# Substitutions in a helical minibinder against a DUF86 domain-containing protein

The starting design is a 64-residue minibinder that rests its first and third helices against a helical face of the target, a DUF86 domain-containing protein. All structures and binding outcomes here are computed, and none has been checked by experiment.

Target sequence: MKDIKPFLRHIIDECEYLENASRNLEFEQFIKDETLKRAFVRSLEIIGEAAKNIPDDIKNKYKHIPWKQIAGLRDVLIHKYFGVDYKNVWKIVKEDIPKLKEDISKILEGLK

Starting design: SVLSKESEERMYKIMEKLLDGNEKGAEREFEELLASTESEEERAELRRIFEEFKADVRELRAAQ

Folding the sequences together gives this model.
Amino acid sequence: MKDIKPFLRHIIDECEYLENASRNLEFEQFIKDETLKRAFVRSLEIIGEAAKNIPDDIKNKYKHIPWKQIAGLRDVLIHKYFGVDYKNVWKIVKEDIPKLKEDISKILEGLK
Amino acid sequence: SVLSKESEERMYKIMEKLLDGNEKGAEREFEELLASTESEEERAELRRIFEEFKADVRELRAAQ
């Protein structure tokens, strides 16, 4: 059985970065900052790929977590070629990431 | 962009196959897309995107 803790920590680490970087940030500052836009996109890609690596037996144990939607964050990688919707990236970071971090942290706690 | 809307939509679905780990399906669909694309400019752009995206996917997975 593969240890899933590294994948959970990857998700938590990226969520922590996104929360910290966005806490006192306004959308107008975000949209003008090419470095932050690339970093936020990269963090979402990492979160989505890590979620794909979580085994189904864990996902079935925590069904309230929207695993398919989280894994779908990898699709941001596609949008880099056809136009990234940075308003949607911003919305995900401000509205969805705090809850995701909380949910994944509870899984990690339960594995102890 | 030199890509038609149809080519973008098909390329998006091909890229989804790559993300899902269906590399052979993606390669097959990509070859069909190229074969049906008459514009050399459009074909060149499709090849560039496909190769760069495959590299991005490999890099993303290597980071896990």
């Amino acid at each position: 059985m593969k240890d899933i803790k590294p994948f959970l920590r990857h998700i938590i680490d990226e969520c922590e970065y996104l929360e910290n970087a966005s806490r006192n940030l306004e959308f107008e500052q975000f949209i003008k900052d090419e470095t932050l836009k690339r970093a936020f996109v990269r963090s979402l890609e990492i979160i989505g790929e890590a979620a794909k690596n979580i085994p189904d037996d864990i996902k079935n144990k925590y069904k309230h977590i929207p695993w398919k939607q989280i894994a779908g964050l990898r699709d941001v990688l596609i949008h880099k070629y056809f136009g990234v919707d940075y308003k949607n990236v911003w919305k995900i970071v401000k509205e969805d990431i705090p809850k995701l971090k909380e949910d994944i942290s509870k899984i990690l706690e339960g594995l102890k | 962009s030199v890509l038609s809307k149809e080519s973008e939509e098909r390329m998006y679905k091909i890229m989804e196959k790559l993300l899902d780990g269906n590399e052979k399906g993606a390669e097959r669909e990509f070859e069909e897309l190229l074969a049906s694309t008459e514009s050399e400019e459009e074909r060149a752009e499709l090849r560039r995107i496909f190769e760069e995206f495959k590299a991005d996917v490999r890099e993303l997975r290597a980071a896990q």

On binder helix 1, Glu8, Met11, Tyr12, Met15 and Leu19 cover a largely hydrophobic stretch that includes target Ile78, His79, Tyr81 and Phe82, while binder Asp20 pairs with target Arg74. From helix 3, binder Ile49, Glu52, Phe53 and Asp56 gather around target Tyr81. Binder Leu60, Arg61 and the terminal Gln64 extend the interface toward target Glu49. Substitutions are always in the binder, and the starting design is the first running best.

## Round 1

E16L+R61A is predicted to weaken binding greatly, and the binder can no longer be placed reliably. Leucine removes a likely repulsion between binder Glu16 and target Asp75, while alanine removes the salt bridge from binder Arg61 to target Glu49. Their effects cannot be separated.

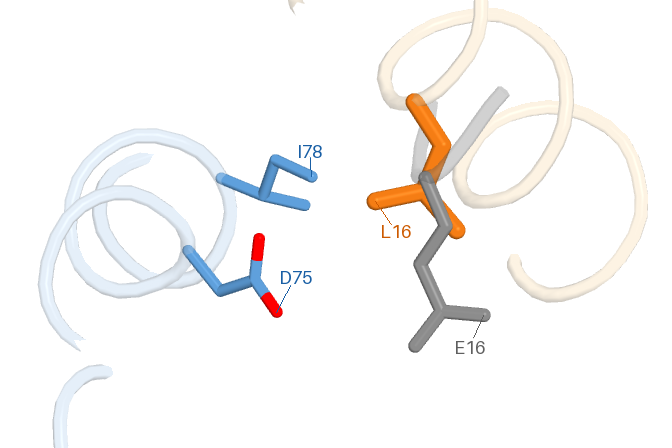
E16L beside target Asp75 and Ile78, with the old side chain gray, the new one orange and target residues blue. Dashes in these pictures mark polar contacts in a single prediction; some don't hold up in repeat predictions, and the text doesn't count them.

## Round 2

With E59Q+R61L, predicted affinity decreases sharply. Binder Glu59 only grazes target Arg42, so the more obvious loss is again the bridge from binder Arg61 to target Glu49. That remains an inference, since two residues change and the variant's position is uncertain.

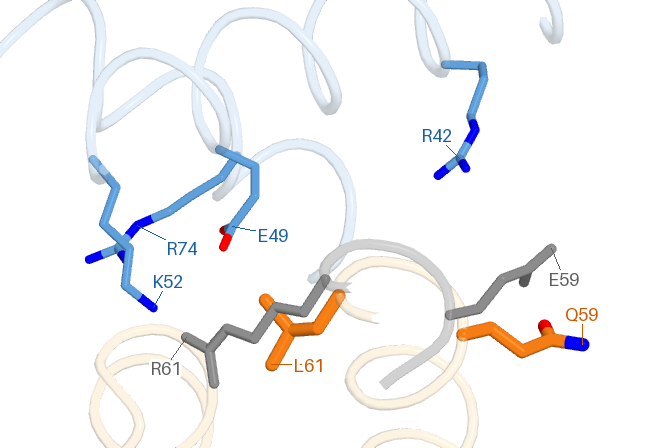
R61L and E59Q with target Arg42, Glu49, Lys52 and Arg74.

## Round 3

L60Y is predicted to be very damaging. Binder Leu60 nestles against target Glu45, Ile46 and Glu49. A longer, rigid tyrosine probably cannot fit that space, though there is no dependable model of the complex to show a clash.

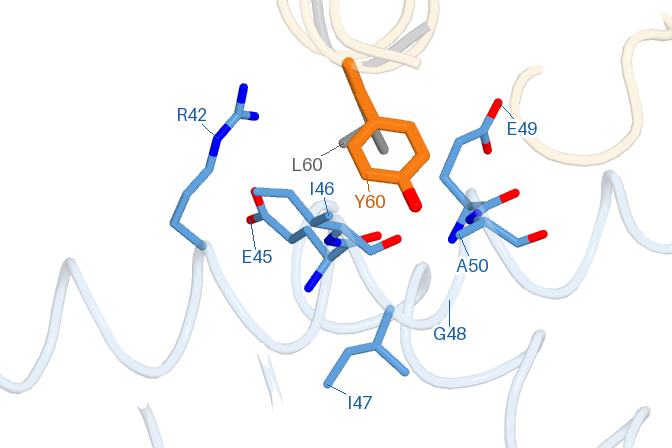
L60Y overlaid on the running best's pose, with target Arg42 and Glu45 through Ala50.

## Round 4

R61W is predicted to be strongly deleterious and leaves the binding mode unresolved. Binder Arg61 lies near the positive target residues Lys52 and Arg74, yet removing its charge brings no benefit. All three replacements so far forfeit the bridge to target Glu49, a plausible common cause, although tryptophan's bulk may add to the cost.

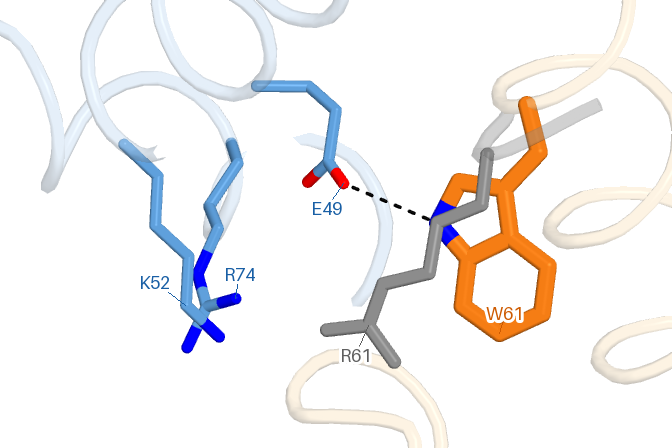
R61W with target Glu49, Lys52 and Arg74.

## Round 5

Predicted affinity decreases steeply with E8D+F53Y, and no credible docking emerges. Aspartate shortens the reach of binder Glu8 toward target Phe82. Tyrosine adds a hydroxyl to binder Phe53, which lies against target Leu77, Ile78 and Tyr81. Either could be responsible.

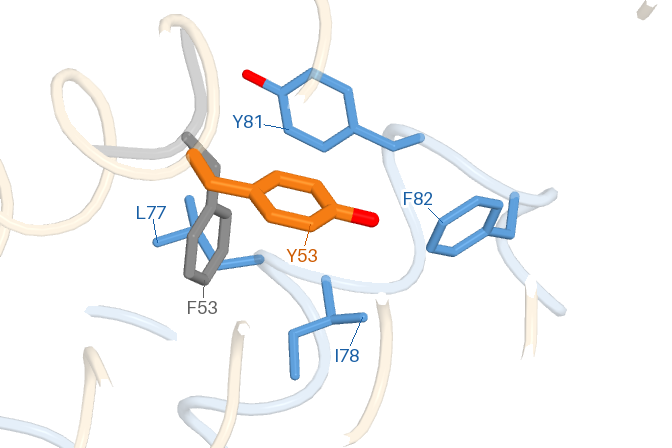
F53Y superposed on the running best's pose, with target Leu77, Ile78, Tyr81 and Phe82.

## Round 6

E52M is predicted to be harmful. Like the glutamate, binder Met52 leans on target Tyr81 and keeps a backbone hydrogen bond with it, so the local contacts do not explain the result. Elsewhere, binder Tyr12 loses its hydrogen bond to target His79, which may or may not matter.

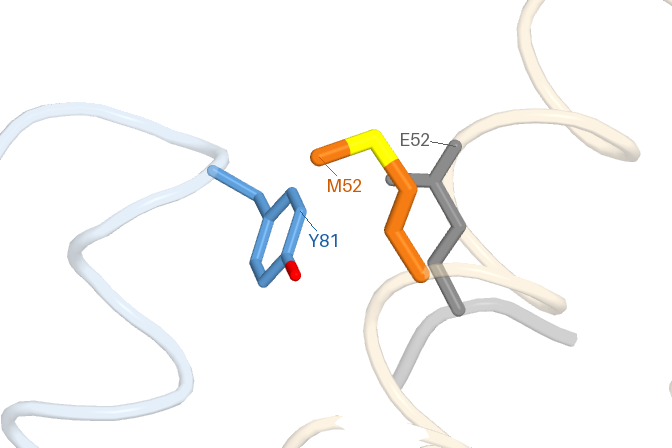
E52M next to target Tyr81.

## Round 7

M15P+F53Y is predicted to weaken binding severely, with no trustworthy placement. Binder Met15 spans target Ile78, Tyr81 and Phe82. Proline would give up that reach and is likely to distort helix 1, but the accompanying tyrosine prevents assigning the loss to it alone.

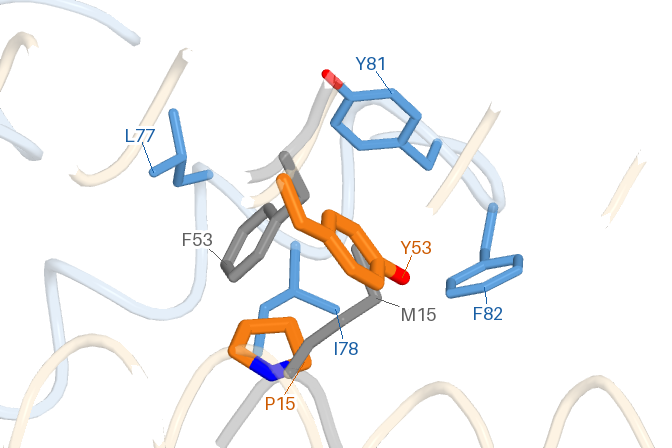
F53Y and M15P laid over the running best's pose, with target Leu77, Ile78, Tyr81 and Phe82.

## Round 8

L3W+D56F is predicted to be highly damaging, and the complex is poorly defined. Binder Leu3 merely brushes target Phe82, whereas binder Asp56 touches target Leu77 and hydrogen-bonds to target Tyr81. Phenylalanine cannot make that side-chain bond and needs more room, making it the likelier cause, though neither change is isolated.

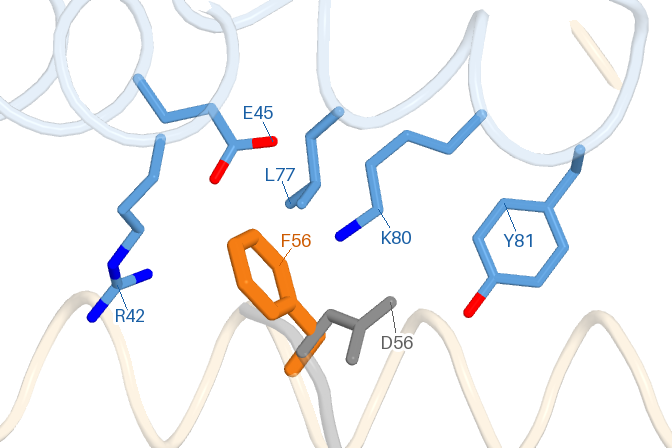
D56F overlaid on the running best's pose, with target Arg42, Glu45, Leu77, Lys80 and Tyr81.

## Round 9

For M11F+F53Y, predicted affinity decreases. Binder Phe11 still meets target Phe82, and binder Tyr53 keeps the contacts with target Leu77, Ile78 and Tyr81 but loses the backbone hydrogen bond to the last. Binder Tyr12 and Glu16 gain contacts with target Phe82 and Ile78, respectively, without offsetting the loss. Tyrosine at binder position 53 can therefore be accommodated, although every pair containing it has fared worse.

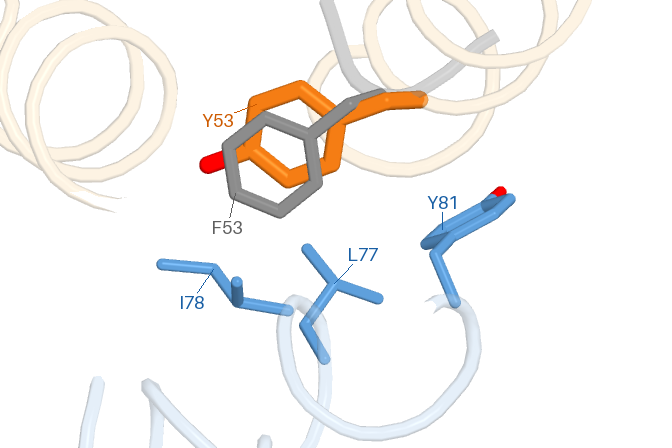
F53Y with target Leu77, Ile78 and Tyr81.

## Round 10

E52M+Q64V is predicted to strengthen binding greatly, and both substitutions enter the running best. Binder Gln64 touched only target Glu49 and Ala50. Valine keeps those contacts, adds target Phe7 and Ile46, and makes a backbone hydrogen bond to target His10. Binder Met52 stays against target Tyr81, here without the backbone bond. Meanwhile, binder Glu59 gains a salt bridge with target Arg42, and binder Arg61 draws away from target Glu49 and Arg74.

Since E52M alone was predicted to be harmful, the valine makes the difference on this background. Its compact, nonpolar side chain probably anchors the binder's tail in a hydrophobic recess.

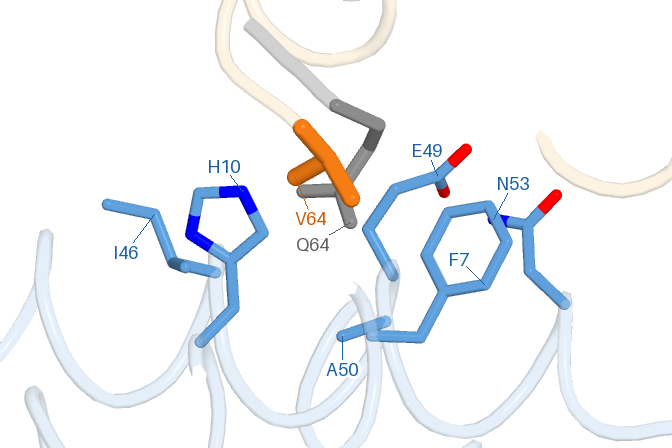
Q64V with target Phe7, His10, Ile46, Glu49, Ala50 and Asn53.

## Round 11

F53R+A63D is predicted to be severely deleterious, leaving no convincing bound arrangement. Arginine brings a charge into the hydrophobic patch at target Leu77, Ile78 and Tyr81, which is probably costly. Binder Ala63 has only glancing contact with target His10 and Arg42, and the aspartate's share is unknown.

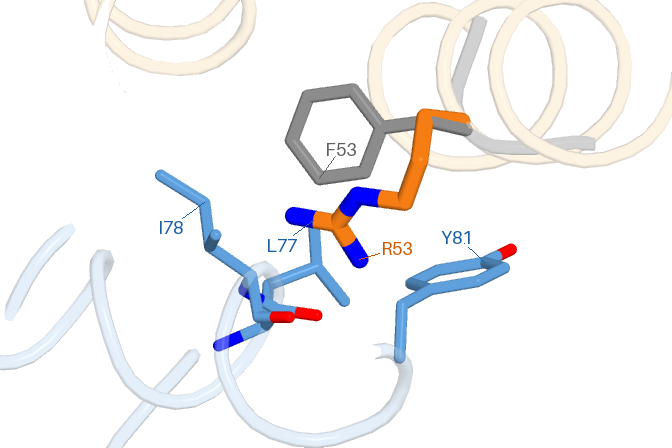
F53R superposed on the running best's pose, with target Leu77, Ile78 and Tyr81.

## Round 12

With E16K, predicted affinity increases, and the lysine joins the running best. Binder Glu16 held a negative charge near target Asp75, whereas lysine lies against that aspartate and forms a salt bridge. Trading repulsion for attraction apparently outweighs the new proximity to positive target Arg74.

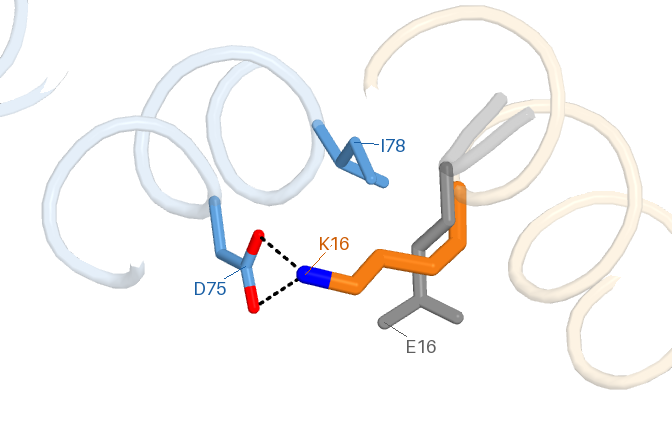
E16K with target Asp75 and Ile78.

## Round 13

Y12F is predicted to be neutral and is not carried forward. Binder Phe12 keeps the contacts with target Ile78 and His79 but cannot hydrogen-bond to the histidine. The ring thus seems to matter more than the hydroxyl, which also makes the loss of this bond a weak explanation for round 6.

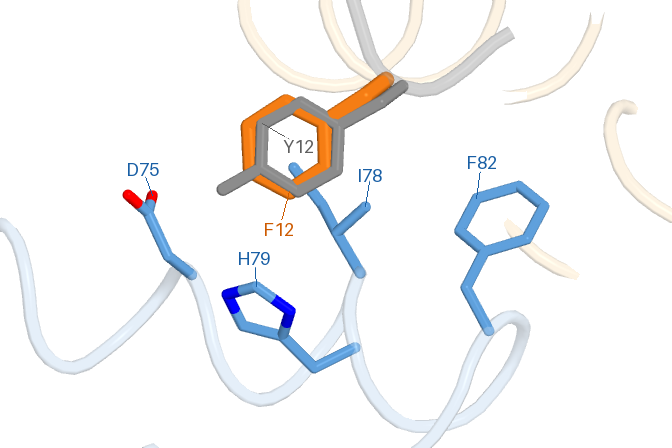
Y12F with target Asp75, Ile78, His79 and Phe82.

## Round 14

M52E+V64Q, which restores two starting residues while keeping binder Lys16, is predicted to weaken binding greatly. Binder Glu52 contacts target Tyr81 much as methionine does. Binder Gln64 retains the backbone bond to target His10 but loses target Phe7 and Ile46, and the bridge from binder Glu59 to target Arg42 disappears. A loosened tail is a likely contributor.

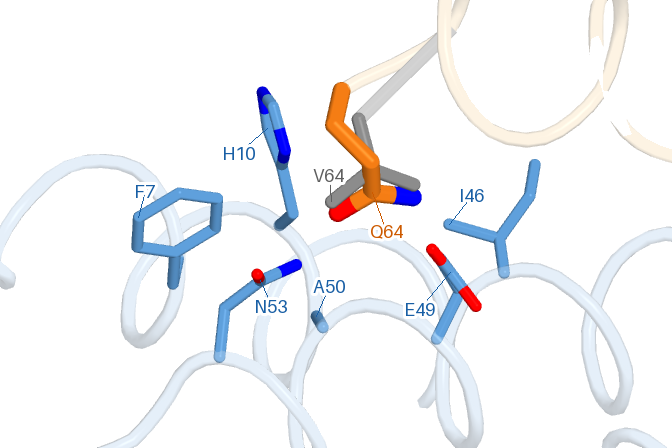
V64Q with target Phe7, His10, Ile46, Glu49, Ala50 and Asn53.

## Round 15

F53Q is predicted to be very harmful, and the binder's position becomes uncertain. This time binder position 53 changes alone. Polar glutamine presumably cannot replace the broad nonpolar face that phenylalanine presents to target Leu77, Ile78 and Tyr81.

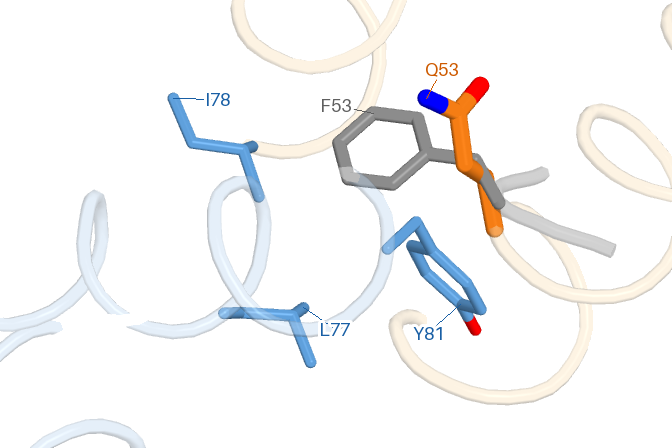
F53Q laid over the running best's pose, with target Leu77, Ile78 and Tyr81.

## Round 16

V64E produces a large decrease in predicted affinity. The glutamate only skims target Phe7, His10 and Glu49, probably because a negative charge suits neither the hydrophobic recess nor its acidic rim. Binder Glu59 loses its bridge to target Arg42, and a new one from binder Asp56 to target Lys80 does not compensate.

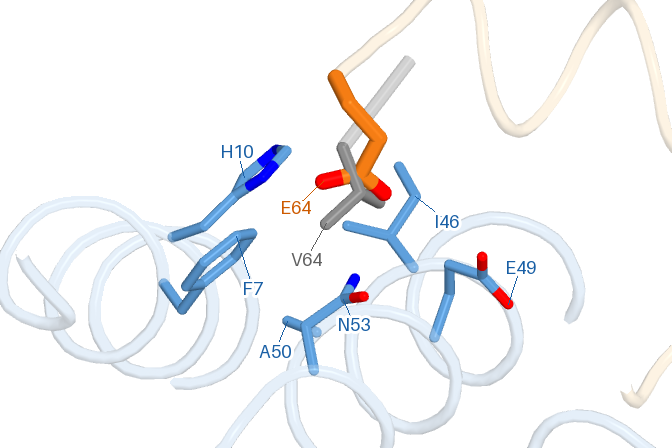
V64E with target Phe7, His10, Ile46, Glu49, Ala50 and Asn53.

## Round 17

V64Q alone is predicted to be deleterious. Glutamine keeps target Glu49 and Ala50 but gives up target Phe7, Ile46 and the backbone bond to His10, supporting the idea of a hydrophobic anchor. The drop is smaller than in round 14, so binder Met52 seems helpful here, unlike in round 6. Its contacts do not explain that dependence on context.

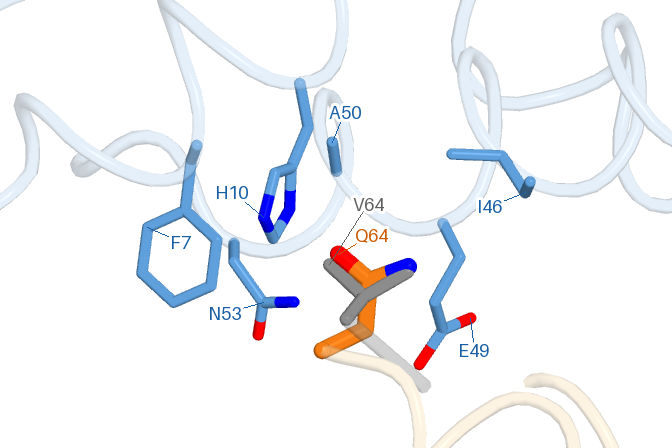
V64Q with target Phe7, His10, Ile46, Glu49, Ala50 and Asn53.

## Round 18

D20P+D56S is predicted to be very damaging, with no reliable complex. Proline removes the salt bridge from binder Asp20 to target Arg74 and may disturb the end of helix 1. Serine may be too short to bond with target Tyr81 as binder Asp56 does. The blame cannot be divided between them.

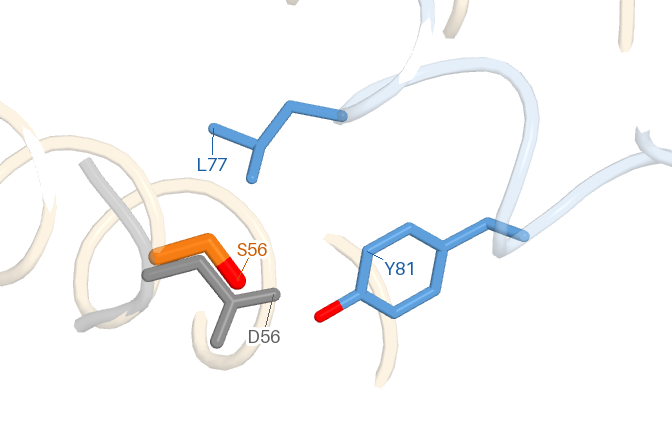
D56S overlaid on the running best's pose, with target Leu77 and Tyr81.

## The final design and what the target wants

The best design overall carries E16K+E52M+Q64V. Its interface is modelled with confidence, and its predicted binding is much stronger than that of the starting design.

Final design: SVLSKESEERMYKIMKKLLDGNEKGAEREFEELLASTESEEERAELRRIFEMFKADVRELRAAV

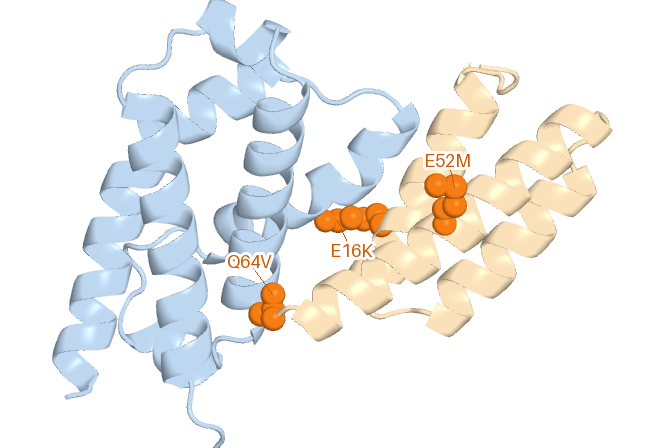
The final complex, with the target pale blue, the binder pale orange and the side chains that differ from the start as orange spheres.

The predictions favor two hydrophobic anchors. Around target Leu77, Ile78, Tyr81 and Phe82, binder Phe53 is the best-supported requirement, surrounded by Met11, Met15, Leu19, Ile49 and an aromatic ring at position 12, either tyrosine or phenylalanine. Near target Phe7, Ile46 and Ala50, they favor a compact nonpolar residue such as valine at binder position 64, with leucine retained at 60. Methionine at binder position 52 helps only in some contexts.

Around these anchors, the predictions favor complementary charge, most clearly binder Lys16 opposite target Asp75. The final model also pairs binder Asp20 with target Arg74, Glu59 with target Arg42, and Asp56 with target Tyr81, though none of these was changed alone. Binder Arg61 is worth keeping because every variant replacing it fared badly, even though its bridge to target Glu49 is absent from the final model.

The predictions argue against polar or charged side chains at binder positions 53 and 64, an acid facing target Asp75, and large aromatics at binder positions 60 and 61. Proline in helix 1 also looks risky, although it appears only in paired substitutions.